The target, an adenosylcobinamide kinase from Paenibacillaceae: MITLVTGGARSGKSRFAEQLALRISEHYSAPGYYIATAEAGDGEMAERIARHRERREQSMAGWQTIEEPYDLTGRLEEIAGTVSAEPVVLVDCLTLWLSNWLLCTEQDDPERRIEQQVSHLLAAAKELQGWLVIVTNEVGDGLVPEYPLGRMFRDLAGWMNQRMAEQADHVFLVTAGIPIELKRARYRFVAEDFCLR

The starting nanobody, numbered sequentially rather than by an antibody scheme: QVQLQESGGGLVQPGGSLRLSCAASGRTSSSYSRSWFRQAPGKEREFVAVAGWSGGIKFYADSVQGRFTVSRDDAKNTVYLQMNSLKPEDTAVYYCAIFAPWSSDPDDNYWGQGTQVTVSA

In silico complex, binder last:
């Protein structure tokens, strides 16, 4: 089962995803895995990673934490091959994972290289027996001045999020701390709408 | 707290060269891009160049392609803009920026205070 959780800055999306993953683990007695995609670096990013780790250790005690900025696909495959019970896997976050690949990719055909990584991830997510909760971002709404790397990221993230949402059993939008399950609320094309003249 | 300090601006003749530097305090992650923007008087701030992590992807505005080169020294936590074949239309305040494309949190994006570049006879 795949659940995608999206939202904007300070929406509460990570807290909701953590609460959901914890409830699934408790209900099914499923072993818990947390995959953090932030890359360790110097300075302020390292401090943010340390603060996030400390918070997780308090709220998600007993979960195995995996810090994996790049080979998310391989980590999902390892978990699938290792566990005796169906796991709960929380990934935070998918858009940071995409950025890690984009910022380090070679100049030659970067979009195709990234699309291949996304396709491998989609396949591994589909094959996982258990519960996969994935945090991603809504990144298309204005922020900084336009720049080419930012435009490329937004296009790839939008495509990735759509592809993951197609595979997901549930998609939550968290806004102002309120989760809305989008697949239950989605519009479906009906003949009456197309015949209105 | 992240702080950005630009240096290397000044007055230069058409056809000349300058090298801008931007040192960042507390920021050296592959999860952030390094960008240069510029703003001429009475105009909006415009993109100049962006670099990903060292050895990674780079982009340039069409107006500077082939004349400007962006590079990073990750050991010094510094990004550079080598500006060659300068033209009067390159006259602007040049800003360094650190962006997190993956983040919807505006606190993950930082701007420098700017350095003046003037290209005139």
């Amino acid at each position: 089962m795949i659940t995608l959780v999206t939202g904007g800055a300070r929406s509460g999306k990570s807290r909701f995803a953590e609460q959901l993953a914890l409830r699934i683990s408790e209900h099914y007695s499923a072993p818990g895995y947390y995959i953090a995609t932030a890359e360790a670096g110097d300075g302020e990013m390292a401090e943010r990673i340390a603060r996030h780790r400390e918070r997780r250790e308090q709220s998600m005690a007993g979960w195995q934490t995996i810090e994996e900025p790049y080979d998310l696909t391989g980590r999902l495959e390892e978990i699938a091959g290792t566990v005796s019970a169906e796991p709960v896997v929380l990934v935070d976050c998918l858009t940071l994972w995409l950025s890690n690949w984009l910022l380090c990719t070679e100049q030659d055909d970067p979009e195709r290289r990234i699309e291949q990584q996304v396709s491998h991830l989609l396949a591994a997510a589909k094959e996982l027996q258990g519960w996969l909760v994935i945090v991603t971002n809504e990144v298309g709404d204005g922020l900084v001045p336009e720049y080419p790397l930012g435009r490329m990221f937004r296009d790839l993230a939008g495509w990735m999020n759509q592809r993951m949402a197609e595979q997901a059993d549930h998609v939550f939008l968290v806004t102002a701390g309120i989760p809305i399950e989008l697949k239950r609320a989605r519009y479906r094309f009906v003949a009456e709408d197309f015949c209105l003249r | 707290q992240v702080q950005l300090q630009e240096s290397g601006g000044g007055l230069v003749q058409p056809g000349g060269s300058l090298r801008l530097s931007c040192a960042a305090s507390g920021r050296t992650s592959s999860s952030y891009s390094r960008s240069w923007f510029r703003q001429a008087p009475g105009k909006e701030r415009e993109f100049v160049a962006v670099a990903g992590w060292s050895g990674g992807i780079k982009f340039y505005a069409d107006s500077v392609q082939g004349r400007f080169t962006v590079s990073r020294d990750d050991a010094k936590n510094t990004v550079y803009l080598q500006m060659n074949s300068l033209k009067p239309e390159d006259t602007a305040v040049y800003y360094c920026a650190i962006f997190a494309p993956w983040s919807s949190d505006p606190d993950d994006n930082y701007w420098g205070q700017g350095t003046q570049v003037t290209v005139s006879a």

The site on the target combined a hydrophobic helical surface (Leu96, Leu103, Leu149, Phe153), a loop carrying Val144 and Tyr147, and charged residues including Arg10, Glu39 and Arg48. All structures and changes in binding were computed, not measured.

## Trial 1

W102S and S104Q altered CDR3. Trp102 had packed against target Met45, Thr95, Leu96, Ser99 and Phe153, while Ser104 hydrogen-bonded to the target's Ala9 backbone. The calculation strongly disfavored the pair and found no reliable pose. Serine probably could not fill the space left by tryptophan, though either mutation could have been responsible.

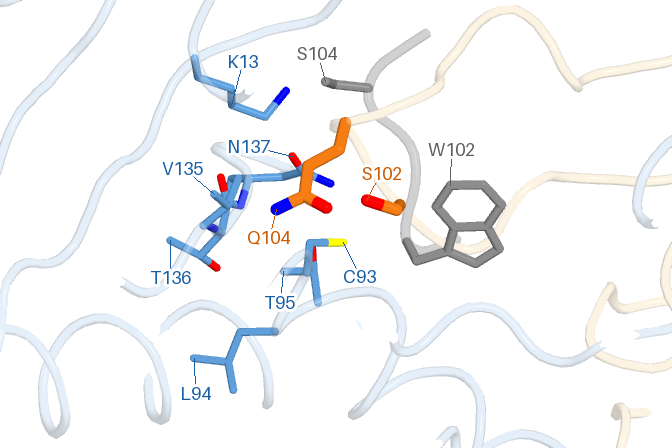
W102S and S104Q overlaid on the earlier pose near Thr95 and Asn137, with old side chains gray, new ones orange and target residues blue. The close-ups each come from a single predicted structure, whose polar contacts are dashed; some don't hold up in repeat predictions, and the text doesn't count them.

## Trial 2

G26A changed a CDR1 glycine with no stable contact, and F99I a CDR3 ring lying against target Val144 and Tyr147. The prediction was essentially unchanged. Ala26 only grazed the target, and Ile99 kept both partners, suggesting that an aliphatic side chain sufficed there.

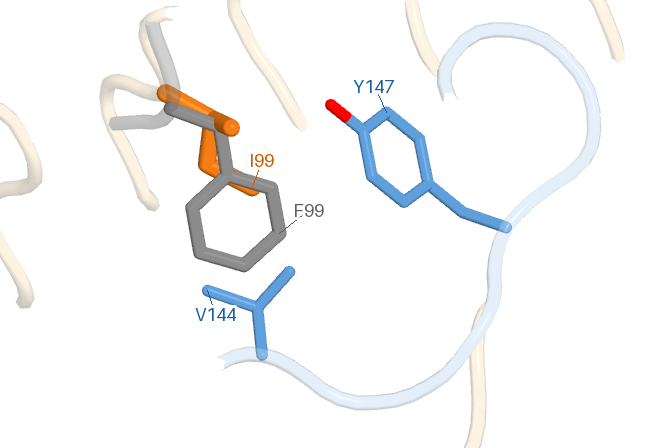
F99I beside target Val144 and Tyr147.

## Trial 3

S31I, P101F and S103G came together. Ser31 had hydrogen-bonded to target Asn100, Pro101 had rested on target Phe153, and Ser103 had made only glancing contact. A large predicted loss followed, with no dependable pose. Isoleucine lacks serine's hydroxyl, and the other mutations may have loosened CDR3.

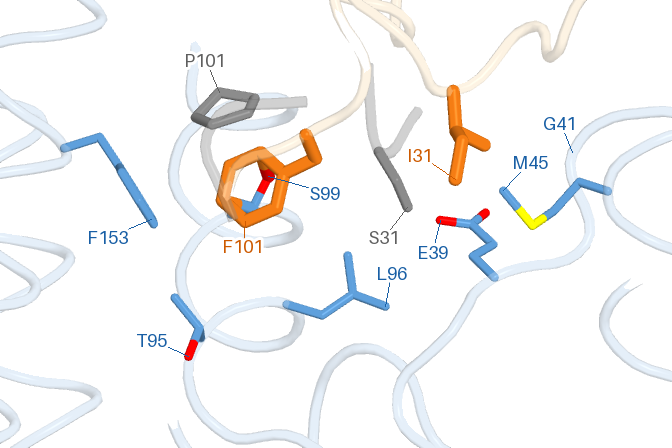
P101F and S31I near target Glu39, Met45 and Phe153.

## Trial 4

G26M and G55N replaced glycines without lasting contacts, while D107W removed a CDR3 salt bridge to target Arg10. The variant came out far behind in the prediction and could not be placed confidently. Losing the charge pair was a plausible, unisolated cause.

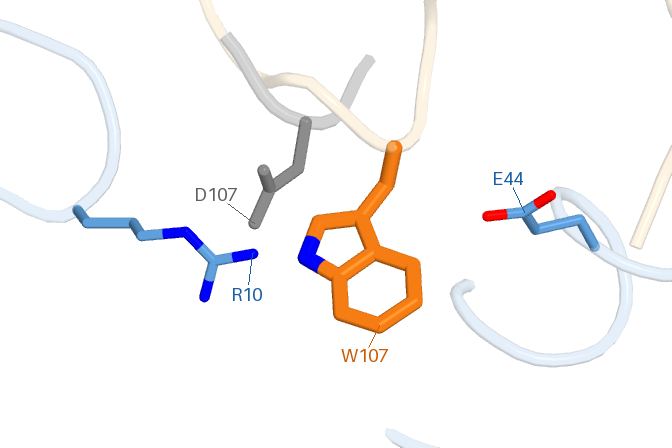
D107W near target Arg10 and Glu44.

## Trial 5

G26E added charge at a position lacking steady contact, and S104G removed the hydroxyl that bonded to target Ala9. This pair was heavily disfavored by the calculation, leaving the pose uncertain. Glycine may have made CDR3 too flexible, or the glutamate may have been repelled by nearby target Asp42 and Glu44.

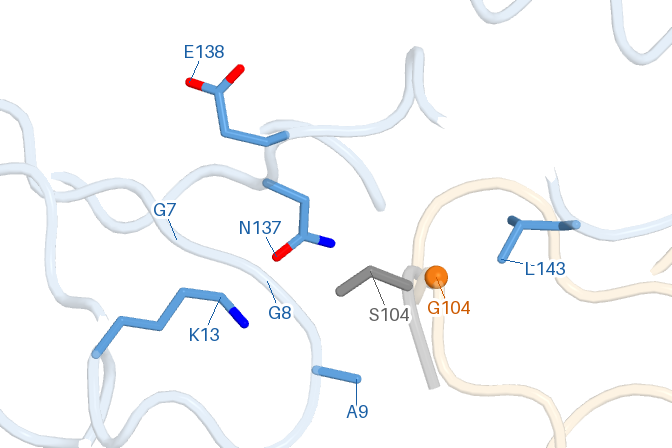
S104G overlaid on the earlier pose near target Ala9 and Asn137.

## Trial 6

G26K, S29F and S33T all fell in CDR1. Gly26 had no regular partner, Ser29 touched target Met45, and Ser33 brushed target Leu103, Tyr147 and Leu149. Neither gain nor loss was predicted. Phe29 packed against target Met45 and Ile49, and Thr33 hydrogen-bonded to target Tyr147. Binder Ser31 and Trp102 lost hydrogen bonds, however, perhaps cancelling the benefit.

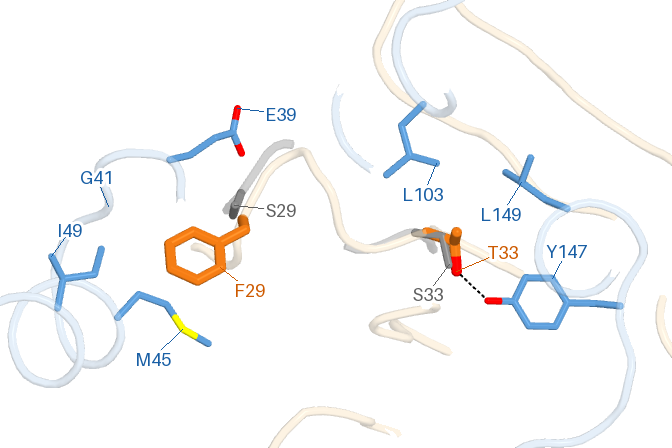
S29F and S33T near target Met45, Ile49 and Tyr147.

## Trial 7

S104R and D107A replaced the residues that bonded to target Ala9 and Arg10. The result was a steep predicted loss without a credible pose. Removing an acid and adding a base probably made CDR3 a poor match for that positively charged loop.

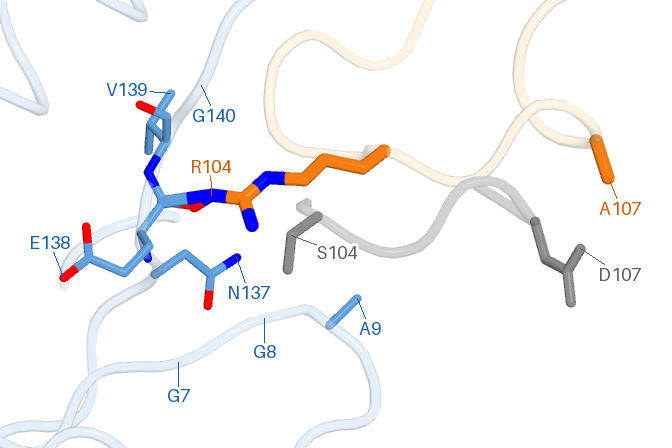
S104R and D107A near target Ala9 and Asn137.

## Trial 8

S30R, S35M and W102I changed a hydrogen-bond partner of target Glu39, a serine skimming target Tyr147, and the extensively packed tryptophan. The design fell far behind in the prediction, with no trustworthy pose. Isoleucine may have been too small to replace the indole, although the other mutations confounded that reading.

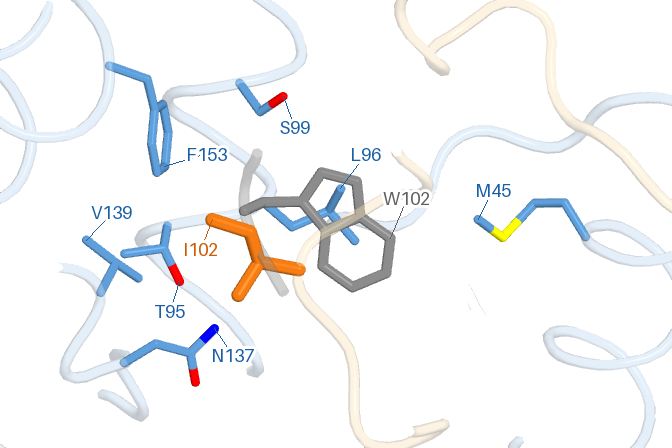
W102I overlaid on the earlier pose among target Met45, Leu96 and Phe153.

## Trial 9

W53T and S54E in CDR2 accompanied F99L. Trp53 had packed on target Cys104 and bonded backbone to backbone with target Leu103. Ser54 had no consistent partner, and Phe99 lay against target Val144 and Tyr147. The calculation favored this variant, which became the running best.

Thr53 kept the old contacts, packed on target Leu103 and added a hydrogen bond to its backbone. Binder Ile57 gained packing on target Leu102 and Leu103. Glu54 found no stable partner, and Leu99 retained only Tyr147. A closer CDR2 fit was the likeliest explanation, though no mutation was tested alone.

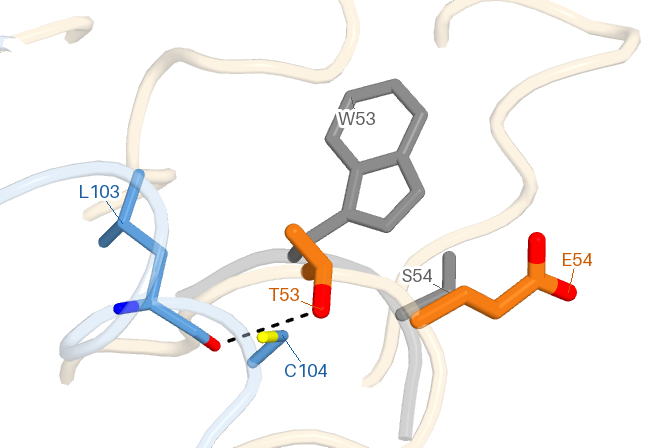
W53T and S54E beside target Leu103 and Cys104.

## Trial 10

F59L shrank a CDR2 side chain packed against target Pro148, Leu149 and Met152, while Y110D changed a CDR3 residue without steady contact. The predicted loss was large. The pose shifted, Leu59 lost hold of the patch, and Asp110 scarcely reached target Met45 and Arg48. The broad aromatic ring had probably helped seat the binder.

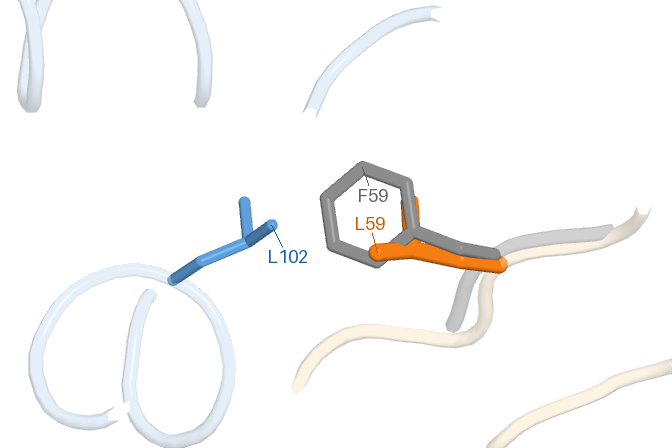
F59L near target Leu102, with the old binder overlaid on the new pose.

## Trial 11

S29H changed a serine that now had no stable partner, and K58Y a residue whose backbone bonded to target Gln107. The variant came out level in the prediction. His29 packed on target Glu39 and bonded to its backbone, while Tyr58 kept its hydrogen bond and packed on Gln107. Why these additions brought no advantage was unclear.

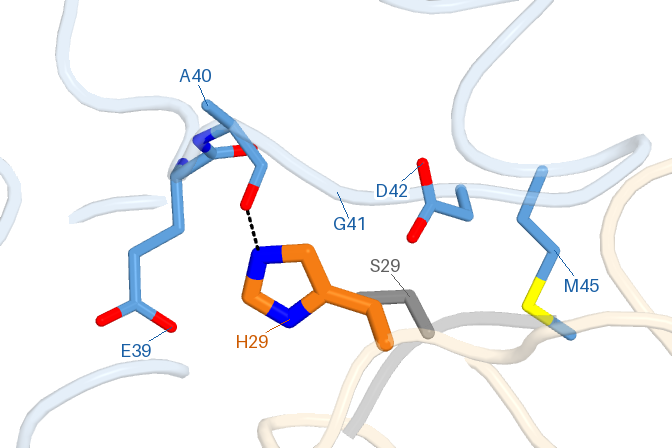
S29H near target Glu39 and Met45.

## Trial 12

T28Y and S31Q enlarged CDR1 residues. Thr28 had grazed target Asp42, and Ser31 by now hydrogen-bonded to target Glu39. The calculation strongly disfavored them and gave no convincing pose. Crowding was possible, since Trial 3 had also enlarged position 31 and fared badly.

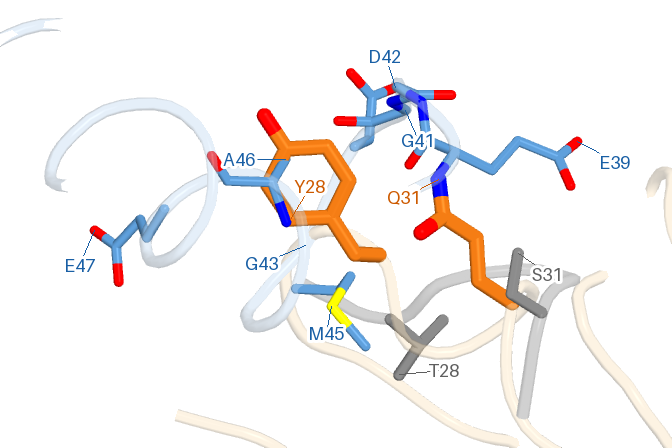
S31Q and T28Y overlaid on the earlier pose near target Glu39 and Asp42.

## Trial 13

P101L and S104D returned to CDR3, where Pro101 touched target Phe153 and Ser104 now only skimmed target Ala9. The pair brought a predicted gain and became the running best.

Leu101 packed against target Leu103, Tyr147, Leu149 and Phe153, although binder Trp102 lost contact with Phe153. Asp104 hydrogen-bonded to the target's Ala9 backbone. Leucine may have fitted this hollow better than proline or the bulkier phenylalanine. Aspartate, short and acidic, plausibly suited the Arg10 loop better than glutamine, glycine or arginine. The credit could not be divided.

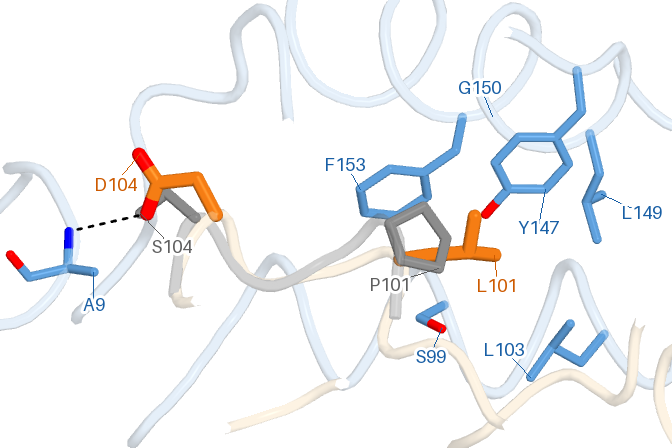
P101L and S104D near target Ala9, Leu103, Tyr147 and Phe153.

## Trial 14

S30R and K58R changed the residues hydrogen-bonded to target Glu39 and Gln107. Predicted binding held steady. Arg30 formed a salt bridge with Glu39, perhaps merely trading one polar interaction for another, and Arg58 kept its backbone bond. This tolerance suggested that S30R alone had not caused the loss in Trial 8.

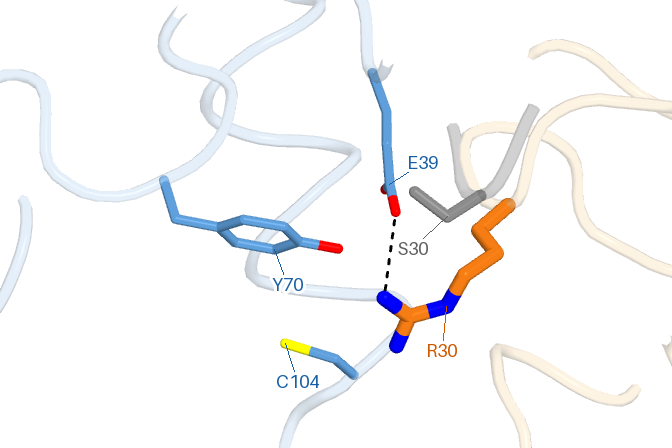
S30R near target Glu39 and Tyr70.

## Trial 15

S30Q replaced the same partner of target Glu39, and G52D a CDR2 glycine just touching target Leu103. The pair came out far behind in the prediction. Gln30 packed on Glu39 without the hydrogen bond. Asp52 pressed against Leu103, and binder Thr53 lost its hydrogen bonds to that residue. A charge against this hydrophobic surface probably displaced CDR2.

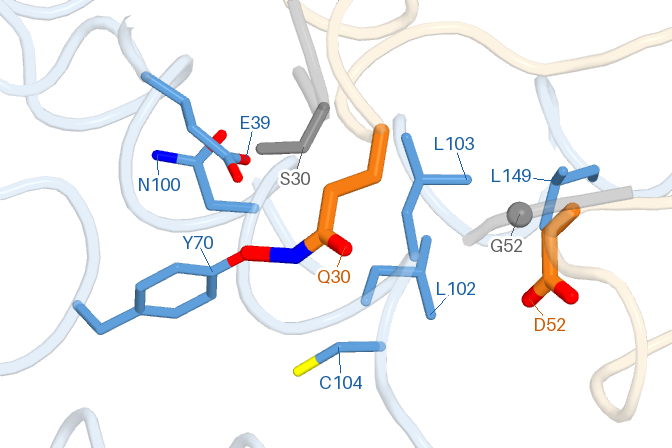
S30Q and G52D near target Glu39 and Leu103.

## What the predictions favored

The best design came from Trial 13 and carried W53T, S54E, F99L, P101L and S104D. It had a confidently modelled interface and a large predicted gain over the start.

Its sequence: QVQLQESGGGLVQPGGSLRLSCAASGRTSSSYSRSWFRQAPGKEREFVAVAGTEGGIKFYADSVQGRFTVSRDDAKNTVYLQMNSLKPEDTAVYYCAILALWSDDPDDNYWGQGTQVTVSA

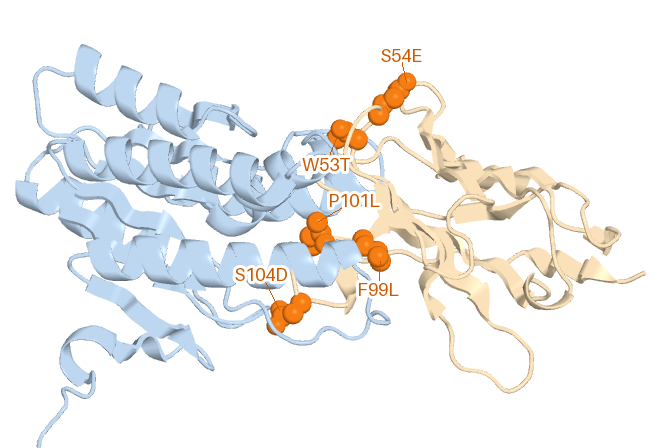
The final complex, with the target pale blue, the binder pale orange and the mutated side chains as orange spheres.

The predictions favored a hydrophobic core: binder Trp102 against target Leu96, Phe59 on target Pro148, Leu149 and Met152, Leu101 among target Leu103, Tyr147 and Phe153, and a nonpolar residue at binder position 99. Around it, they favored Thr53 bonding to the target's Leu103 backbone, Asp104 bonding to that of Ala9, and acidic Asp105, Asp107 and Asp108 facing target Arg10 and Arg48. Serine or arginine at binder position 30 suited target Glu39, while positions 29 and 58 tolerated larger residues without net benefit.

The changes to avoid, each seen only alongside other mutations, were shrinking binder Trp102 or Phe59, removing the charge of Asp107, enlarging Ser31, and replacing Gly52 with an acid.